Designing a binder for a DUF6455 domain-containing protein from Rhodobacterales, step by step

The target is a DUF6455 domain-containing protein from Rhodobacterales.

Target sequence: MGLMRKLSDSADLVNGMSQRLGIDQAARLARDPEGEARRLMQMVSRCAGCLAQGACGDLQARHDQLATCPVYCENKACFDGLTPRI

Starting binder sequence: SDESEEEAEDIVTIFIANQIKLIQQAVDKEGGDESSKSPAGYKKLKKLLYKAFIKIFKDDPEEVKEQFKNVGVKNPDAVLKGFEKELERVEKA

Structure prediction before any mutation:
Amino acid sequence: MGLMRKLSDSADLVNGMSQRLGIDQAARLARDPEGEARRLMQMVSRCAGCLAQGACGDLQARHDQLATCPVYCENKACFDGLTPRI
Amino acid sequence: SDESEEEAEDIVTIFIANQIKLIQQAVDKEGGDESSKSPAGYKKLKKLLYKAFIKIFKDDPEEVKEQFKNVGVKNPDAVLKGFEKELERVEKA
């Protein structure tokens, strides 16, 4: 897998998971563009090193919404902190 | 010829384009800010992302270099220059 494809696939998985978890990416970007960009970069980088991308992609293909980030996700701690609980 | 510099520019372009595309799709679906859905709003979002990534690279260069090494980028400094170059192009357009 080439680097460019790996970055593109990782970005898709991060954004797809964010949408399924109900994270409002547009609102976050509008309030704190630098913070959101930093977070996205870190999350894409962690996802690119993840060995479970296939499982994540399959899960996203089966579900349009998710209540929680799967435990195998390298970004679970970050997603848990972003998920609206209140 | 310097493949790492050319690869760095391609990385910048693909990474930013994918982030903008996915964020714009989320804005369209969620019924977000109408200014973000226009050509002018897209240009502003693009500028914000390029500026943010440039600032991240400059604020935390060691962490960023480690992250890019983890994904296989060999020349993180070239990636920074790529972000700066693309921001200049966006600002001129």

Every structure and every binding effect described here was computed; none was measured in a laboratory.

Step 1. The first substitution was L22F, in helix 1 of the binder. The starting model did not place the binder reliably on the target, so no contacts could be assigned to L22. For L22F, the model expected binding to rise, and the new sequence became the current lead. F22 now lay against D12, N15 and G16 of the target. With no trustworthy earlier pose to compare, the contacts cannot say why the prediction improved.

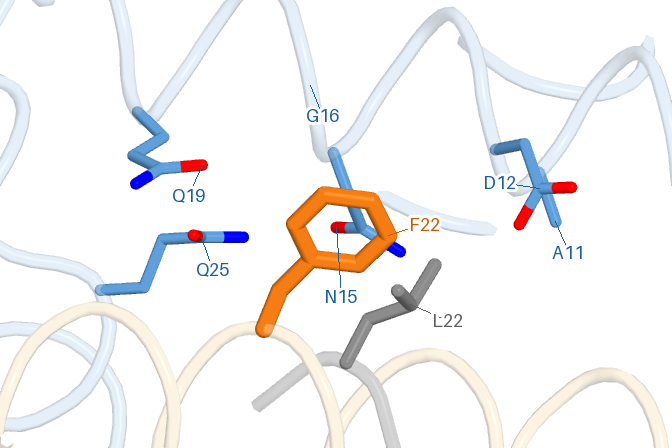
Close-up of L22F, with the old binder side chain in gray, the new one in orange, and target residues including D12, N15 and G16 in blue. Throughout, dashed lines are the polar contacts of just the one model drawn; the discussion ignores those that don't recur across predictions.

Step 2. Next came Q19H, also in helix 1. In the current lead, the binder's Q19 formed a hydrogen bond with the target's N15 and rested against its L40. The predicted effect of Q19H on affinity was detrimental, so Q19 was kept. H19 still touched L40, but the bond to N15 was gone, and nearby F22 no longer met the target's D12. The lost hydrogen bond is a plausible reason for the drop.

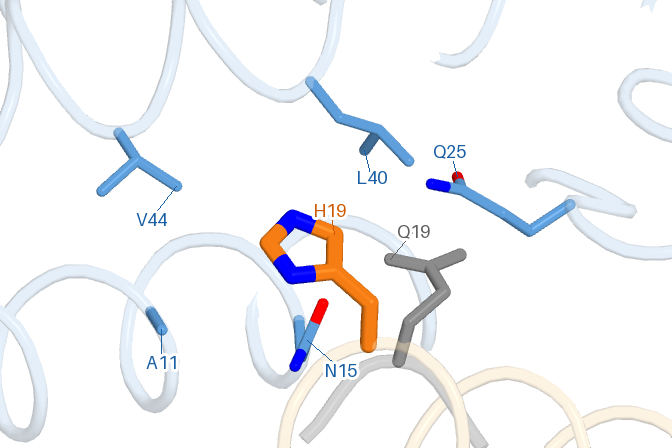
Close-up of Q19H, with N15 and L40 among the target residues drawn.

Step 3. The third substitution was N18K, on the same helix. N18 had been hydrogen-bonded to the target's D12 and N15 and in contact with its A11. Annotation: N18K in the binder, predicted to strengthen binding to the target. It was carried forward. K18 formed a salt bridge with the target's D12 and a hydrogen bond with its S8. Pairing a positive side chain with a negative one probably helped, although several neighboring contacts also shifted, including the loss of one between the binder's L48 and the target's L29.

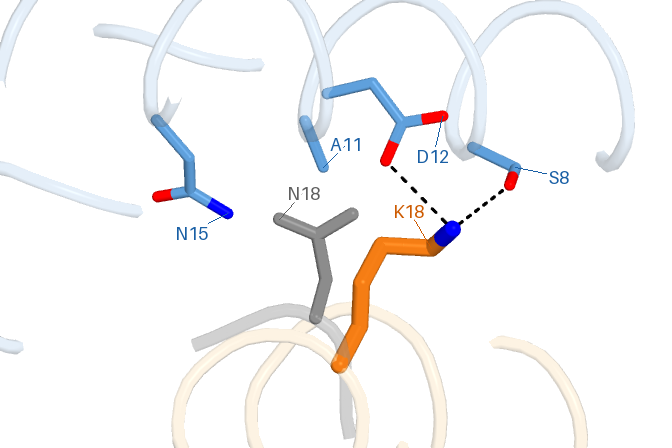
Close-up of N18K, with target residues S8, A11, D12 and N15.

Step 4. Three substitutions were made together: K18D and K29R in helix 1, and F53I in helix 2. K18 held the salt bridge to the target's D12 and the bond to its S8, K29 only grazed the target's Q19 and D64, and F53 sat against its A37. Our model estimated that the trio greatly diminished binding, and the current lead stood. The binder no longer had a dependable pose, so there were no new contacts to read. K18D would put a negative charge where one already sits on the target's D12, a likely problem, but the three effects cannot be separated.

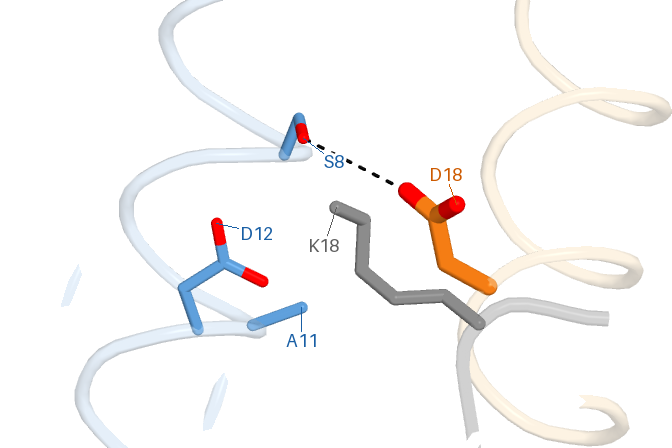
Close-up of K18D, with target residues S8, A11 and D12.

Step 5. F22T returned to the position changed in step 1. F22 was by now touching N15, G16 and Q19 of the target. Log: mut=F22T vs ref=the current lead -> predicted equivalent. The lead therefore kept F22. T22 reached only N15, and elsewhere the binder's Q67 lost a hydrogen bond to the target's S45. Since a smaller, more polar side chain did about as well, the aromatic ring seems not to be essential here.

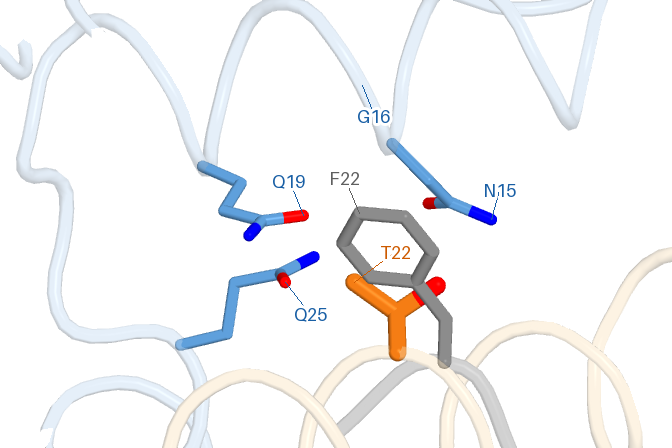
Close-up of F22T, with N15, G16 and Q19 among the target residues drawn.

Step 6. Q67R moved attention to helix 3. Q67 lay against the target's M41 and hydrogen-bonded to its S45. It would seem, from the predictions, that Q67R left affinity for the target lower, and Q67 was retained. R67 touched the target's Q42 and S45 but gave up both M41 and the hydrogen bond. That same bond vanished in step 5 at no predicted cost, so its loss is at best part of the explanation; the missing contact with M41 may also count.

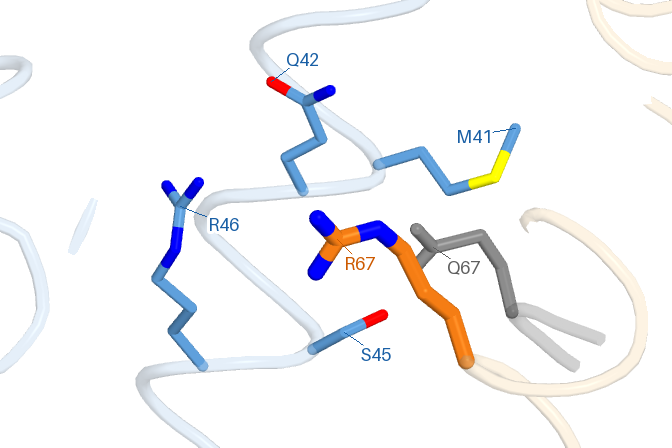
Close-up of Q67R, with target residues M41, Q42, S45 and R46.

Step 7. F68W, one residue further along helix 3, exchanged one aromatic side chain for a larger one. F68 had been in contact with the target's M41. For F68W, the model expected binding to rise by a wide margin, and W68 entered the lead. W68 still met M41, while in helix 1 the binder's I11, I14 and F15 now touched the target's L3, M4 and L7 respectively. The bulkier ring may have supported a better fit along this greasy surface, though its own listed contact hardly changed.

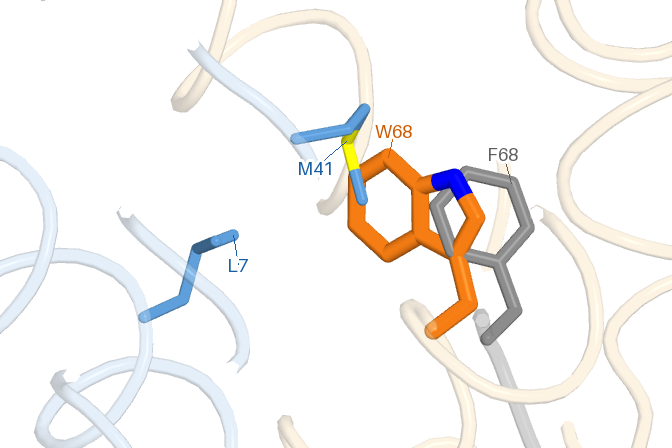
Close-up of F68W, with target residues L7 and M41.

Step 8. Another set of three followed: I14M in helix 1, F53N in helix 2 and D60R in a loop. I14 touched the target's M4; F53 covered its A37, L40 and M41; D60 made a salt bridge with its R38. The predicted effect of the set on affinity was beneficial, and all three substitutions joined the current lead. M14 reached M4, L7 and S8, whereas N53 merely brushed A37, and R60 lay against R38 despite their matching positive charges. Methionine's broader contact may have outweighed those apparent losses, but no single substitution can be given the credit.

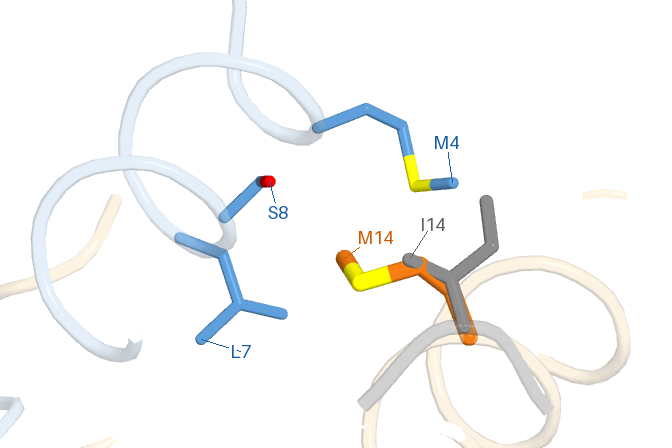
Close-up of I14M, with target residues M4, L7 and S8.

Step 9. L49V shortened a hydrophobic side chain in helix 2. L49 had been resting on the target's L29. Annotation: L49V in the binder, predicted to weaken binding to the target. The lead kept L49. V49 scarcely met L29, and further off the binder's Q25 lost its hydrogen bond to the target's N15. Valine's smaller greasy surface is the likely reason, even though the neighboring L48 moved into contact with L29.

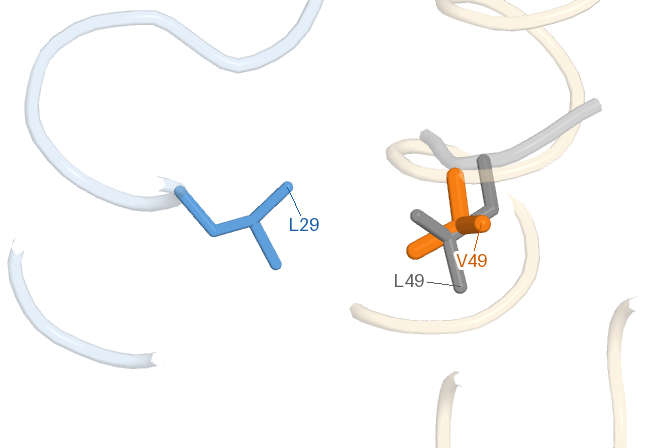
Close-up of L49V, with target residue L29.

Step 10. E3A, near the start of the binder, was combined with I11S and Q19R in helix 1. E3 made only marginal contact with the target's L3, I11 sat against L3 and M4, and Q19 lay on L40. Our model estimated that the combination strongly diminished binding, so none of it was adopted. The reliable pose disappeared, leaving no contacts to compare. Putting polar serine in place of isoleucine beside L3 and M4 is one plausible cause, but the other two substitutions were not tested apart from it.

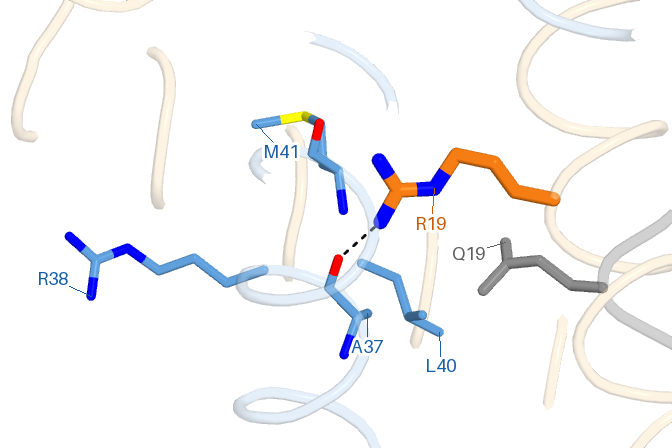
Close-up of Q19R, with target residues A37, R38, L40 and M41.

Step 11. N53V revisited helix 2 at a position already altered in step 8. N53 was only just within reach of the target's A37. Log: mut=N53V vs ref=the current lead -> predicted much worse. N53 stayed. V53 had the same faint contact with A37. Elsewhere, the binder's I23 came away from the target's L29, and Q25 lost its hydrogen bond to N15 while Q19 gained one. These shifts do not adequately explain so large a predicted drop.

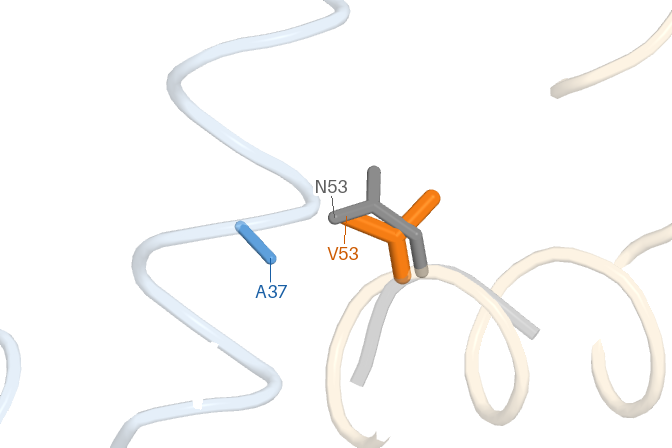
Close-up of N53V, with target residue A37.

Step 12. I56K placed a charged side chain further along helix 2. I56 had been nestled against the target's E34, A37 and R38. It would seem, from the predictions, that I56K left affinity for the target far lower, and I56 remained. K56 gained a hydrogen bond to the backbone of A37 and still touched A37 and R38, but lost E34. A positive charge beside the target's R38, in place of a greasy side chain, is the probable difficulty.

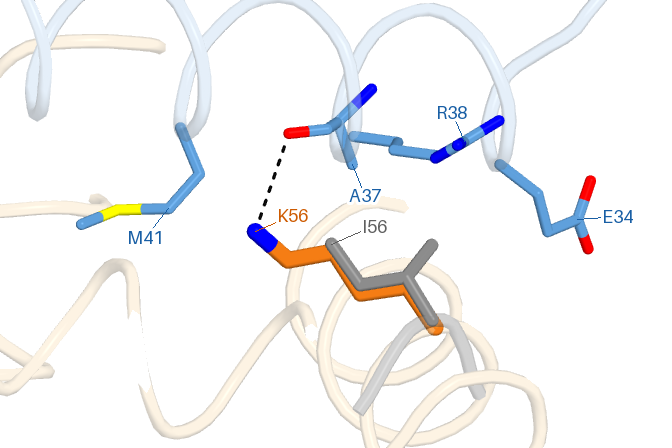
Close-up of I56K, with target residues E34, A37, R38 and M41.

Step 13. W68F restored the original residue at position 68 in helix 3, this time within the newer lead. W68 was touching the target's L7 and M41. For W68F, the model expected binding to fall steeply, so tryptophan was kept. F68 had no lasting contact with the target, and the binder's F15 also let go of L7. The smaller ring probably could not cover the same surface, which agrees with the comparison in step 7.

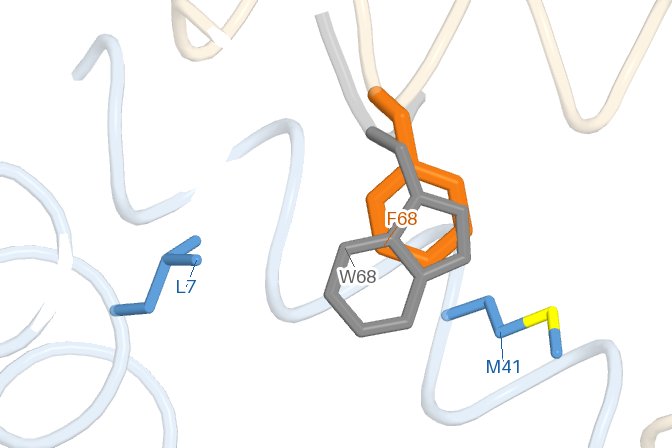
Close-up of W68F, with target residues L7 and M41.

Step 14. N70F, also in helix 3, replaced a polar side chain with an aromatic one. N70 had been hydrogen-bonded to the target's S45. The predicted effect of N70F on affinity was detrimental, and the lead was unchanged. F70 lay against S45 and G49 but could not replace the side-chain hydrogen bond. Losing that polar match is the likeliest reason, though the binder's Q25 also lost hydrogen bonds to the target's N15 and Q19.

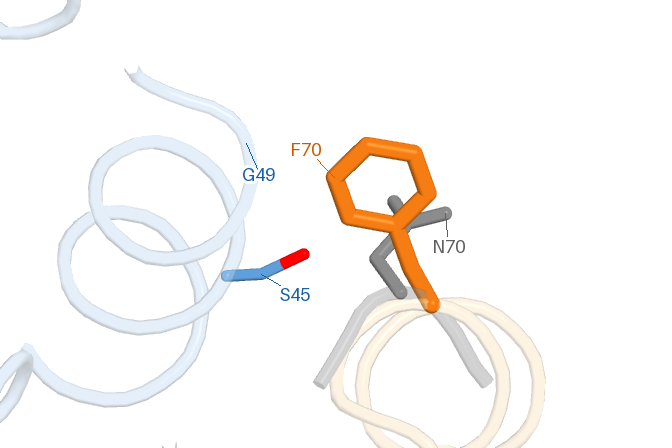
Close-up of N70F, with target residues S45 and G49.

Step 15. E30M removed a negative charge near the end of helix 1. E30 touched the target's D24 and A26, and its side chain hydrogen-bonded to the backbone of Q25, A26 and A27. Annotation: E30M in the binder, predicted to leave binding to the target as it was. E30 therefore stayed in the lead. M30 kept only the contact with D24. Relief from having two negative charges close together may have offset the lost hydrogen bonds.

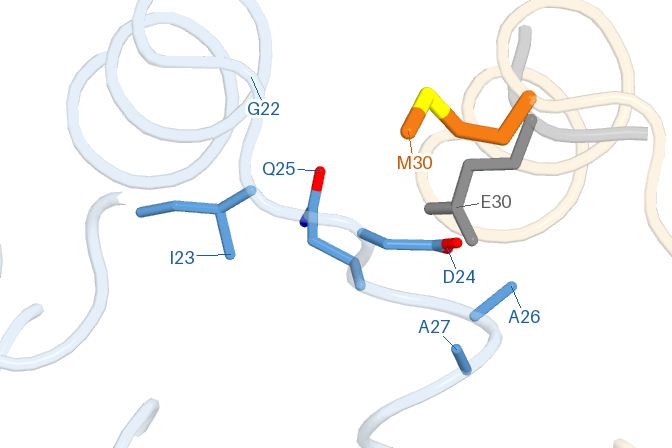
Close-up of E30M, with D24, Q25, A26 and A27 among the target residues drawn.

Step 16. F15M exchanged an aromatic side chain in helix 1 for a flexible one. F15 had been in contact with the target's L7, L40 and M41. Our model estimated that F15M diminished binding, and F15 was retained. M15 touched L40 and V44 but lost L7 and M41. The missing aromatic surface over those two residues is a reasonable explanation.

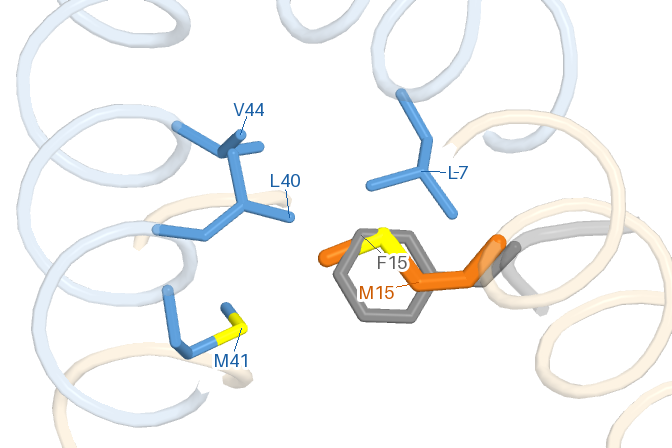
Close-up of F15M, with target residues L7, L40, M41 and V44.

The best design overall was the lead set in step 8. It carries I14M, N18K, L22F, F53N, D60R and F68W, and is predicted to bind far better than the starting sequence.

Final binder sequence: SDESEEEAEDIVTMFIAKQIKFIQQAVDKEGGDESSKSPAGYKKLKKLLYKANIKIFKDRPEEVKEQWKNVGVKNPDAVLKGFEKELERVEKA

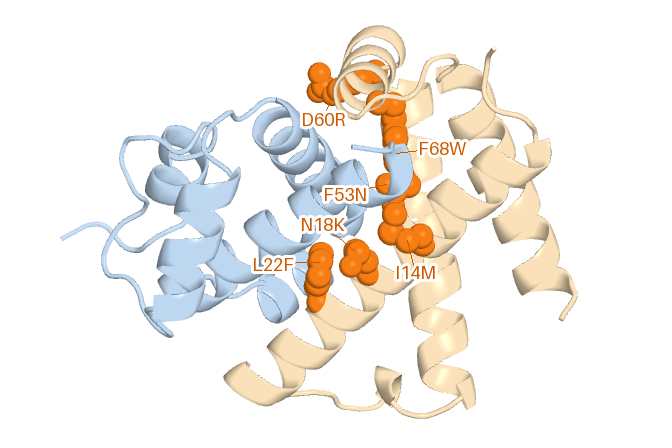
The whole final complex, with the target in pale blue, the binder in pale orange, and the side chains that differ from the start shown as orange spheres.

What this target wants from a binder

The predictions favor a greasy face on helix 1 of the binder, set against the target's L3, M4, L7, L40 and M41. Position 15 favored phenylalanine over methionine. Isoleucine at 11 and methionine at 14 suit the same surface, but both were tested only in combinations. Position 18 favored lysine, facing the target's D12 and S8; a negative residue there looks unwise, though K18D was never tried alone. Position 22 is more forgiving, since phenylalanine and threonine were predicted to be about equal.

On helix 2, the predictions favor leucine at 49, against the target's L29, and an uncharged, greasy residue at 56, near A37 and R38. At 53, asparagine was strongly preferred to valine, for reasons the contacts do not reveal.

On helix 3, tryptophan at 68 had the clearest support, because exchanges in both directions agreed. Near the target's S45, polar glutamine at 67 and asparagine at 70 were favored over arginine and phenylalanine. Glutamate at 30 could be replaced by methionine without a predicted cost, so its many hydrogen bonds should not be overvalued.

The main things to avoid are trimming the greasy contacts, placing lysine at 56, and giving up the polar fit around S45. The value of arginine at 60, beside the target's own R38, remains unsettled because it arrived with two other substitutions.